Scientist: The target is an autophagy-related protein from Paramecium: MNSQALEATKTQSVKDYKAQHKLEDRKKRVQQYKEKYPEMTPMVVQKHPKAKIMSLTRPQFLVNQTVKFSEFKNQIRTKLQLSPQQTLFFYCGNNIISDDISLQELYNKYKDREDEFLYLNYSDCEVFGNQID

The starting design is a 67-residue minibinder: MKIIIDFKKYKNSKEFLKEIKKKSGGKLKGYEPIIMQLSDDEDDFPKFLIFLDKKGNLIYEIELKSN

Structure prediction before any mutation:
Amino acid sequence: MNSQALEATKTQSVKDYKAQHKLEDRKKRVQQYKEKYPEMTPMVVQKHPKAKIMSLTRPQFLVNQTVKFSEFKNQIRTKLQLSPQQTLFFYCGNNIISDDISLQELYNKYKDREDEFLYLNYSDCEVFGNQID
Amino acid sequence: MKIIIDFKKYKNSKEFLKEIKKKSGGKLKGYEPIIMQLSDDEDDFPKFLIFLDKKGNLIYEIELKSN
Repeated sequence: MNSQALEATKTQSVKDYKAQHKLEDRKKRVQQYKEKYPEMTPMVVQKHPKAKIMSLTRPQFLVNQTVKFSEFKNQIRTKLQLSPQQTLFFYCGNNIISDDISLQELYNKYKDREDEFLYLNYSDCEVFGNQID
Repeated sequence: MKIIIDFKKYKNSKEFLKEIKKKSGGKLKGYEPIIMQLSDDEDDFPKFLIFLDKKGNLIYEIELKSN
């Protein structure tokens, strides 16, 4: 009873994009994007594994560094067809991201140390902020 | 707006964006895409190009399609 429940919880921490794409391919993609689009921030944006909200079918984005994070968040809300009453939260790993941060600050603080993508998860529920792994 | 383009014909972004601007009929003159949502499937070319105004409002969203 006990060990199988713990294993299911453990396996939920793996990110889908990294599971689908080898590190060397992810590194190559980021470097190519930086060469072609030096003004753009490379991102992977996916539903939080535990959230019950629509998944994005295409998780990769290049976002101009002049775009505010709040503006990017609004475009994600549009793609998810959210009503004004529905709240959307963004996470980098275990950290909830406030609307006040600039995209440059967000990227410099949270870009992946190995491939340099910025990985974001979104959720309709804030209760996941301390339990994301 | 929907623009039909053969992703595989264009191997660099400059030629790709030039063709998109041409097919837009002048609507995109003077604009650069602010947000690109990429295709995972093949050559990582944009699937959607999103243009915002200075206030952050959507002004154009261009869906790119293959022939």

How does it sit?

Colleague: Every structure and binding effect here is computed, not measured. The binder's second strand pairs with a target strand, with I34, M36 and L38 making backbone hydrogen bonds to target N64, L62 and Q60. Binder D44 and E61 form salt bridges with target R29 and K79.

Scientist: The first step combines S13E and M36Y. S13 touches target Y37, while M36 lies against target Y37, M40 and L62.

Colleague: The pair is predicted to bind better and becomes the incumbent. Both keep their partners, though binder I35 loses target F72. Tyrosine may cover its hydrophobic patch more fully, but this step cannot separate the mutations.

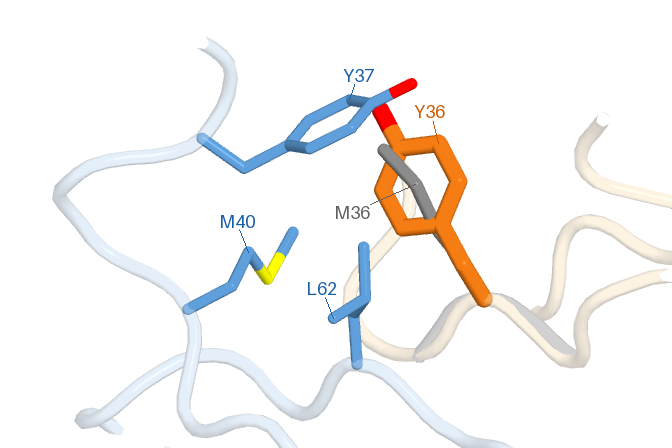
M36Y beside target Y37, M40 and L62, with the old side chain gray, the new orange and target residues blue. The close-ups each come from a single predicted structure, whose polar contacts are dashed; the text follows the consensus of the predictions, so the two can differ.

Scientist: What about K47L? This third-strand lysine rests against target R58, another positive charge.

Colleague: Predicted binding is far weaker, with no reliable pose. Removing a like charge should ease repulsion, so the contacts don't explain it.

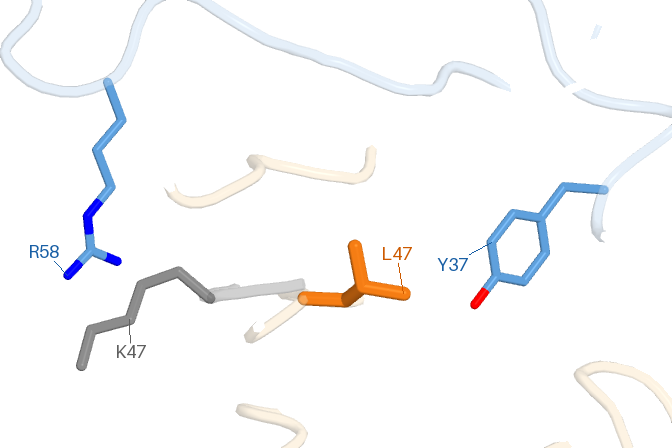
K47L with target Y37 and R58.

Scientist: And Y36M, restoring methionine against target Y37, M40 and L62?

Colleague: It is a poorer predicted binder, although those contacts persist and binder I35 regains target F72. This isolates a benefit from tyrosine, probably its broad ring against aromatic and aliphatic neighbors.

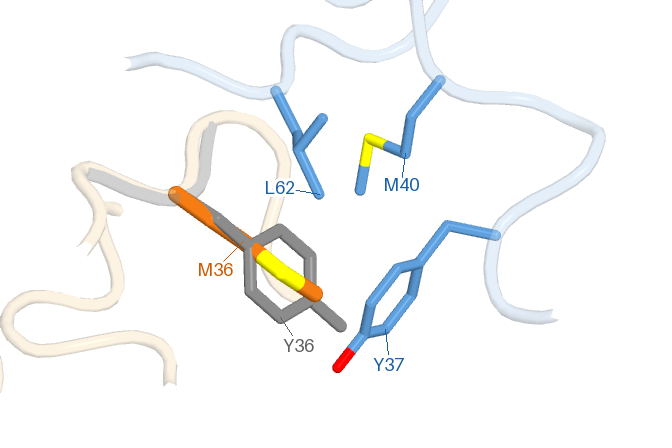
Y36M with target Y37, M40 and L62.

Scientist: Next come K11L and F48Y. Loop residue K11 grazes target K36, and third-strand F48 contacts target E7.

Colleague: The calculation strongly disfavors them. L11 has no lasting partner, Y48 only brushes target K79, and binder D44 no longer nestles against target R29. Either mutation could be responsible.

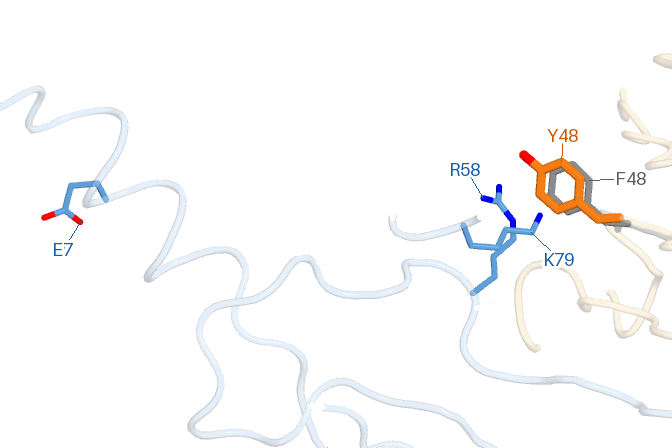
F48Y with target E7, R58 and K79.

Scientist: What happens with I35L and Y36W? I35 meets target V63 and Q75, and Y36 covers the patch around target L62.

Colleague: They are predicted to bind much worse. Yet W36 keeps tyrosine's partners, L35 adds target F61 and F72, and binder F7 reaches target K36 and Y37. The contacts offer no clear cause, though altered shapes might strain the strand pairing.

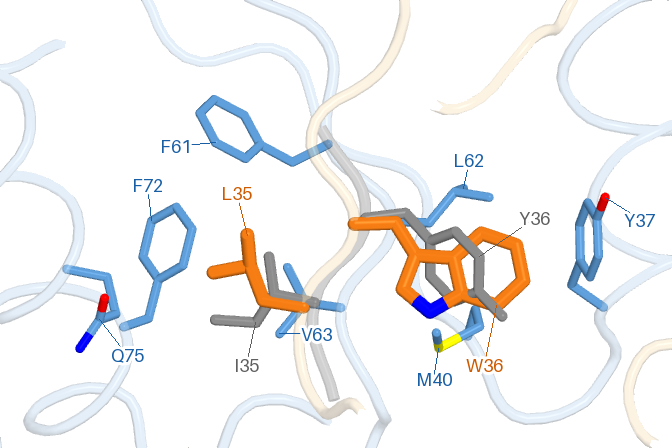
Y36W and I35L with target Y37, M40, F61, L62, V63, F72 and Q75.

Scientist: Take L58W with E61A. Loop residue L58 skims target Q75, and fourth-strand E61 pairs with target K79.

Colleague: That is predicted to be highly deleterious, and the binder's placement becomes uncertain. Alanine cannot make the salt bridge, and tryptophan may crowd the edge; their effects aren't separable.

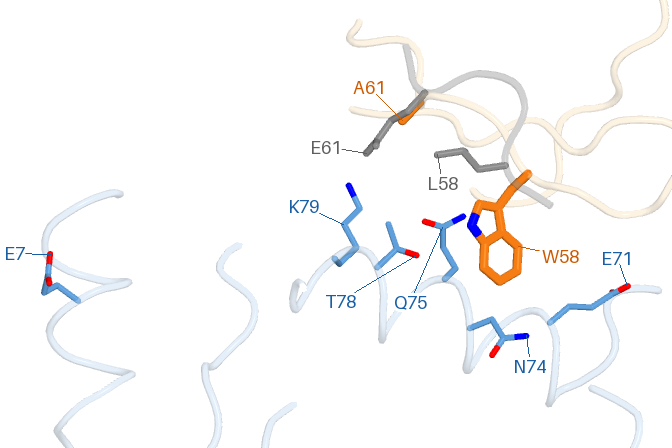
L58W and E61A with target E71, Q75, K79 and nearby residues.

Scientist: How about D44E and F48W? Loop residue D44 contacts target R29 and Y33, and F48 touches target E7.

Colleague: Together they make a far poorer predicted binder. E44 keeps the R29 salt bridge but loses Y33. W48 lies against target F61 and K79, perhaps displacing binder E61, whose salt bridge disappears.

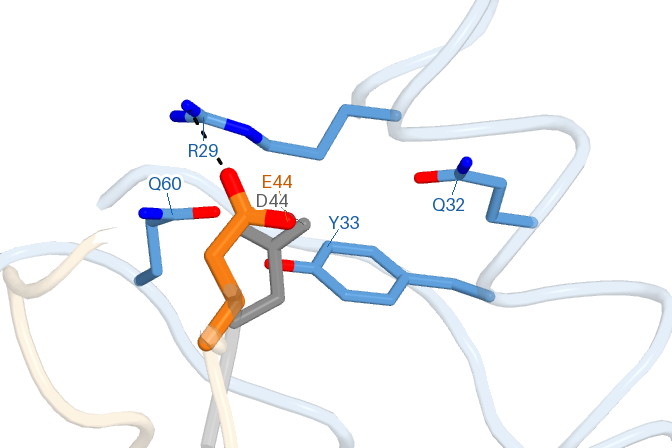
D44E with target R29, Q32, Y33 and Q60.

Scientist: Then Y36D, replacing the ring beside target Y37, M40 and L62?

Colleague: Predicted binding is much weaker, and no dependable pose emerges. A short, charged side chain probably pays to shed water while covering little hydrophobic surface.

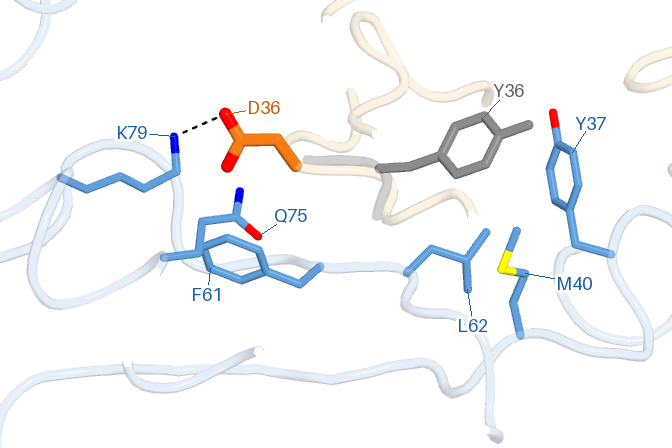
Y36D with target Y37, M40, L62 and nearby residues.

Scientist: Consider E13I and P46M. E13, in the first helix, touches target Y37, which loop residue P46 just brushes.

Colleague: The combination is heavily disfavored by the calculation, with no trustworthy placement. Losing proline could loosen the loop, or isoleucine could fit poorly, but neither is isolated.

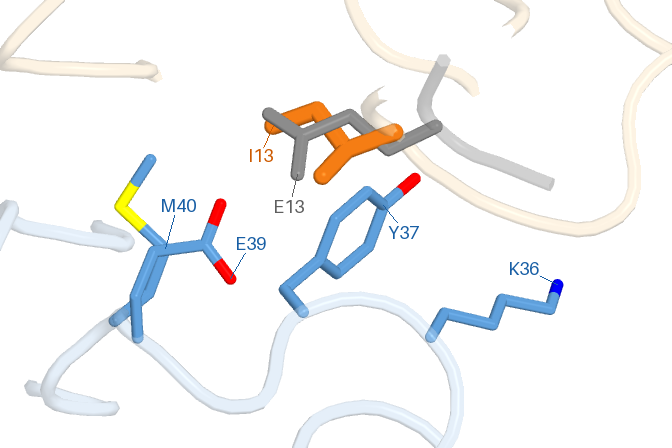
E13I with target K36, Y37, E39 and M40.

Scientist: And Y36N, putting an uncharged amide against target Y37, M40 and L62?

Colleague: It is predicted to bind far worse, again without a settled pose. So aspartate's charge is probably not the whole problem: both residues seem too small and polar here.

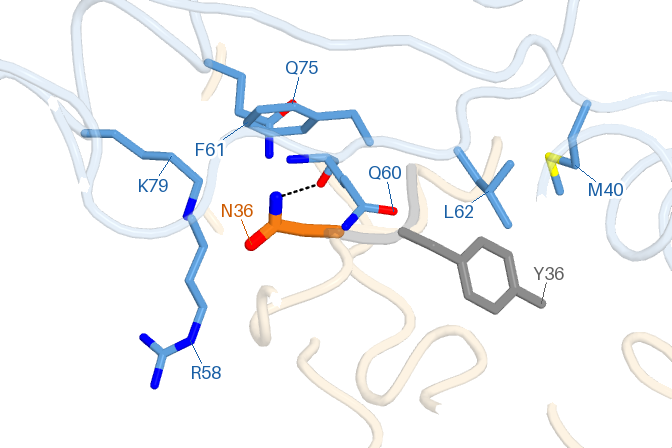
Y36N with target M40, Q60, L62 and nearby residues.

Scientist: What does D44P do? The aspartate touches target Y33 and forms a salt bridge with target R29.

Colleague: It is predicted to be beneficial and becomes the incumbent. P44 stays against R29 without the bridge, and binder E42 gains a backbone hydrogen bond to that arginine. Binder I34 and I35 add side-chain contact with target N64 and F72, respectively. Proline may hold the loop in a useful shape.

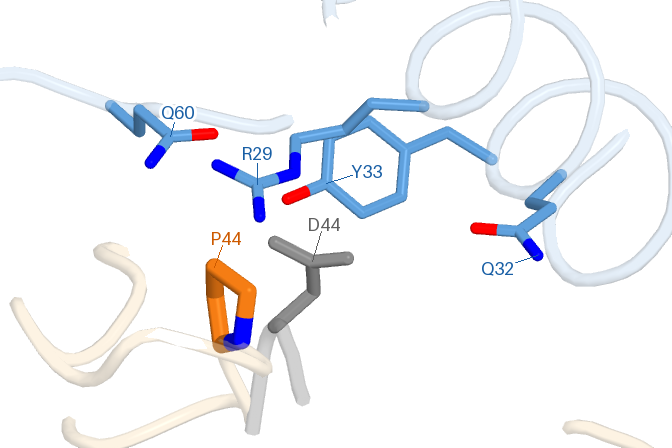
D44P with target R29, Q32, Y33 and Q60.

Scientist: Now L38K. This strand leucine sits among target Y33, Q60 and L62.

Colleague: Predicted binding is far weaker, leaving no credible pose. Lysine likely brings an unpaired charge into a largely hydrophobic site, near target R29.

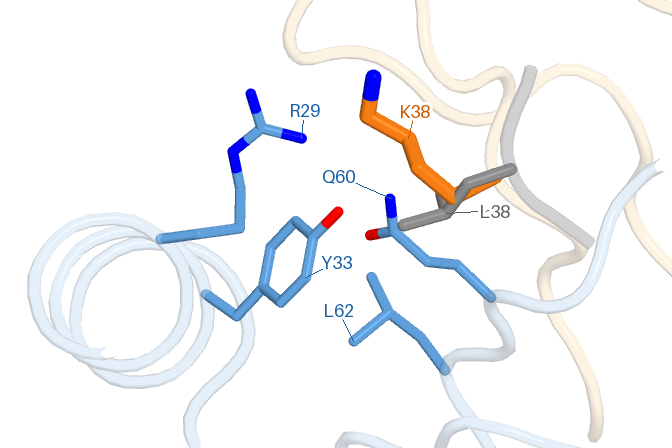
L38K with target R29, Y33, Q60 and L62.

Scientist: What of I35L with K47W? I35 now contacts target V63, V67, F72 and Q75, and K47 meets target R58.

Colleague: This is a much poorer predicted binder. W47 keeps R58, while L35 trades V67 and Q75 for target F61. Binder F48, L52 and E61 lose target R58, Q75 and K79, respectively. That side may shift, but either mutation could cause it.

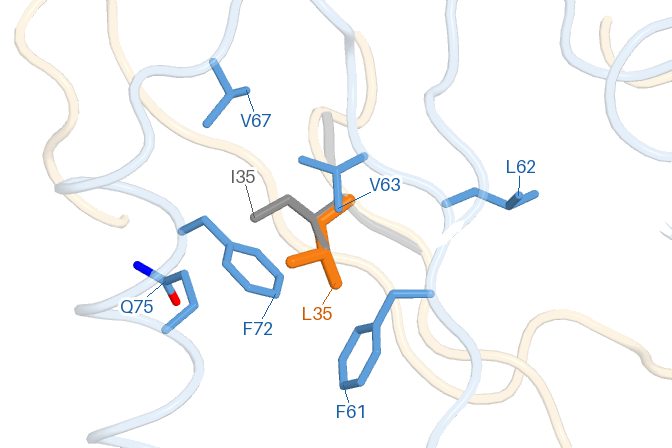
I35L with target F61, L62, V63, V67, F72 and Q75.

Scientist: And E13P, at the helix position touching target Y37?

Colleague: It is predicted to be neutral, so the incumbent stays. Proline contacts target K36 as well as Y37, suggesting that glutamate's charge is dispensable.

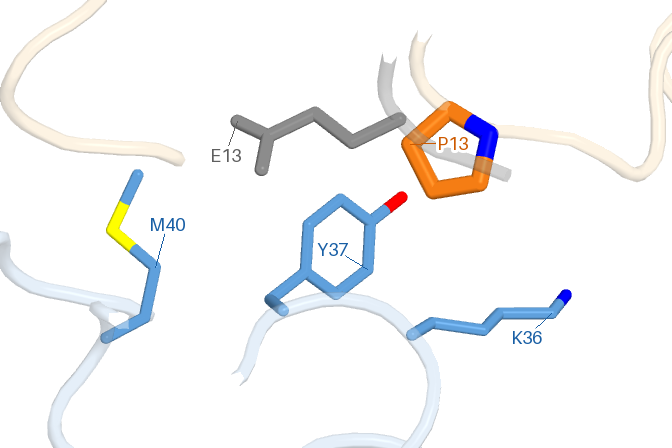
E13P with target K36, Y37 and M40.

Scientist: Next are Q37E and L38M. Q37 hydrogen-bonds to target K79 and the R58 backbone; L38 meets target Y33, Q60 and L62.

Colleague: Predicted binding is about the same, and neither is kept. E37 forms salt bridges with R58 and K79, while M38 retains leucine's partners. The bridges may merely replace the hydrogen bonds, though opposing effects could also cancel.

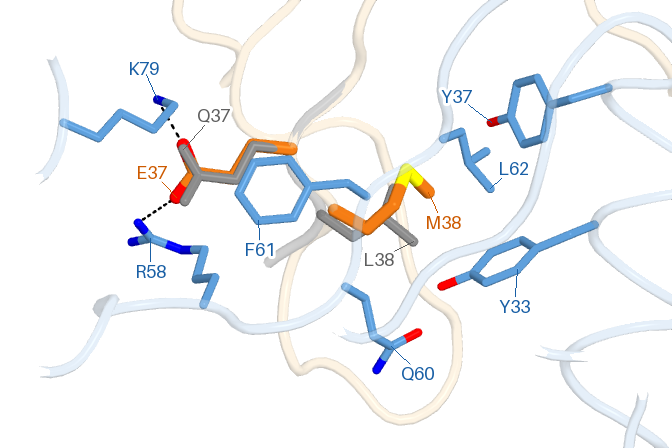
Q37E and L38M with target Y33, R58, Q60, L62 and K79.

Scientist: How do F7Y and K11F fare? Both loop positions only graze target K36.

Colleague: The calculation has no real preference, and the incumbent remains. Y7 finds no persistent partner and F11 still skims K36, so both seem peripheral.

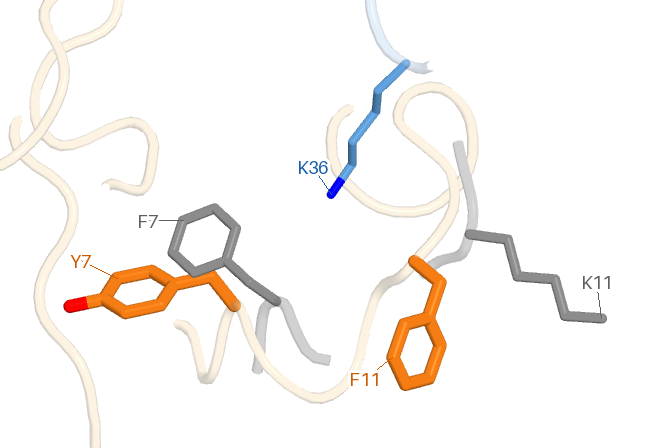
K11F and F7Y with target K36.

Scientist: And L58S, where leucine lightly touches target Q75?

Colleague: Predicted binding is essentially unchanged, so leucine stays. Serine brushes Q75 too, and small contacts shift elsewhere. This position probably contributes little.

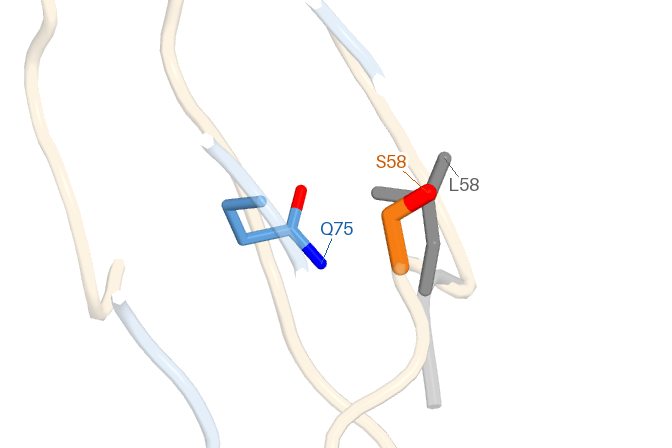
L58S with target Q75.

Scientist: What about P44Y and E63T? P44 rests on target R29, while fourth-strand E63 has no regular partner.

Colleague: They are predicted to be strongly deleterious. Y44 adds target Y33 and Q60, and T63 stays out of contact. Binder F7 and E13 gain backbone bonds with target K36, but binder I34 and Q37 lose some contact with target N64 and K79. Losing proline's restraint may matter, though it isn't isolated.

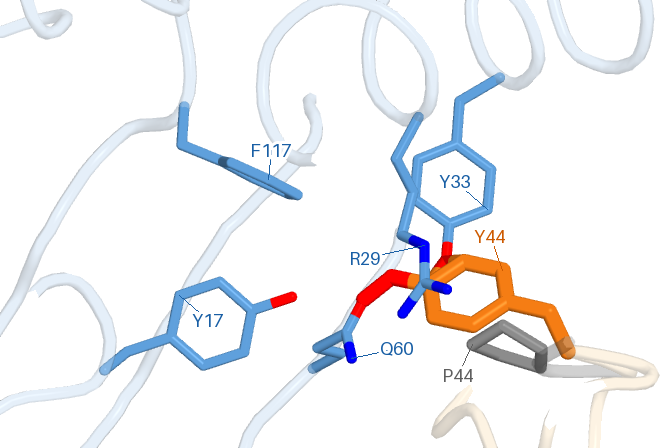
P44Y with target R29, Y33, Q60 and nearby residues.

Scientist: Which design is best overall?

Colleague: The one carrying S13E, M36Y and D44P, predicted to bind far better than the start, with a confidently modelled interface: MKIIIDFKKYKNEKEFLKEIKKKSGGKLKGYEPIIYQLSDDEDPFPKFLIFLDKKGNLIYEIELKSN

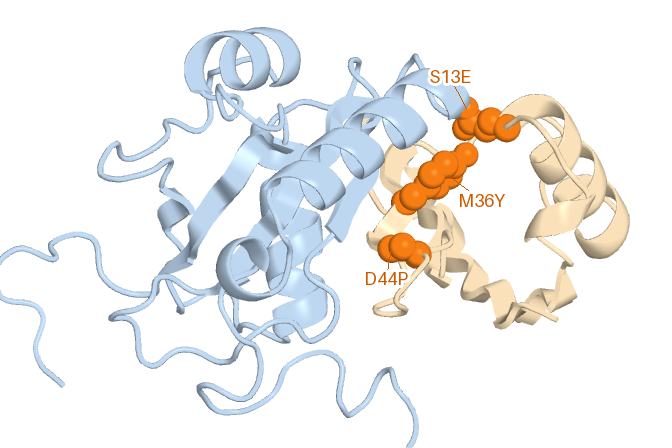
The final complex, with the target pale blue, the binder pale orange and the changed side chains as orange spheres.

Scientist: So what does this target want?

Colleague: The predictions favor a binder strand paired with target Q60 through N64, with I34 and I35 supplying hydrophobic contact. Position 36 prefers tyrosine against target Y37, M40 and L62. Position 37 suits glutamine between target R58 and K79, and position 38 leucine, with glutamate and methionine tolerated together. Beside target R29, proline at 44 is favored over a salt-bridging aspartate.

They argue against small polar residues at 36, lysine at 38 and leucine at 47. Keeping I35, F48 and E61 also looks prudent, although those change only in paired mutations. Extra contacts alone are a poor guide to predicted binding.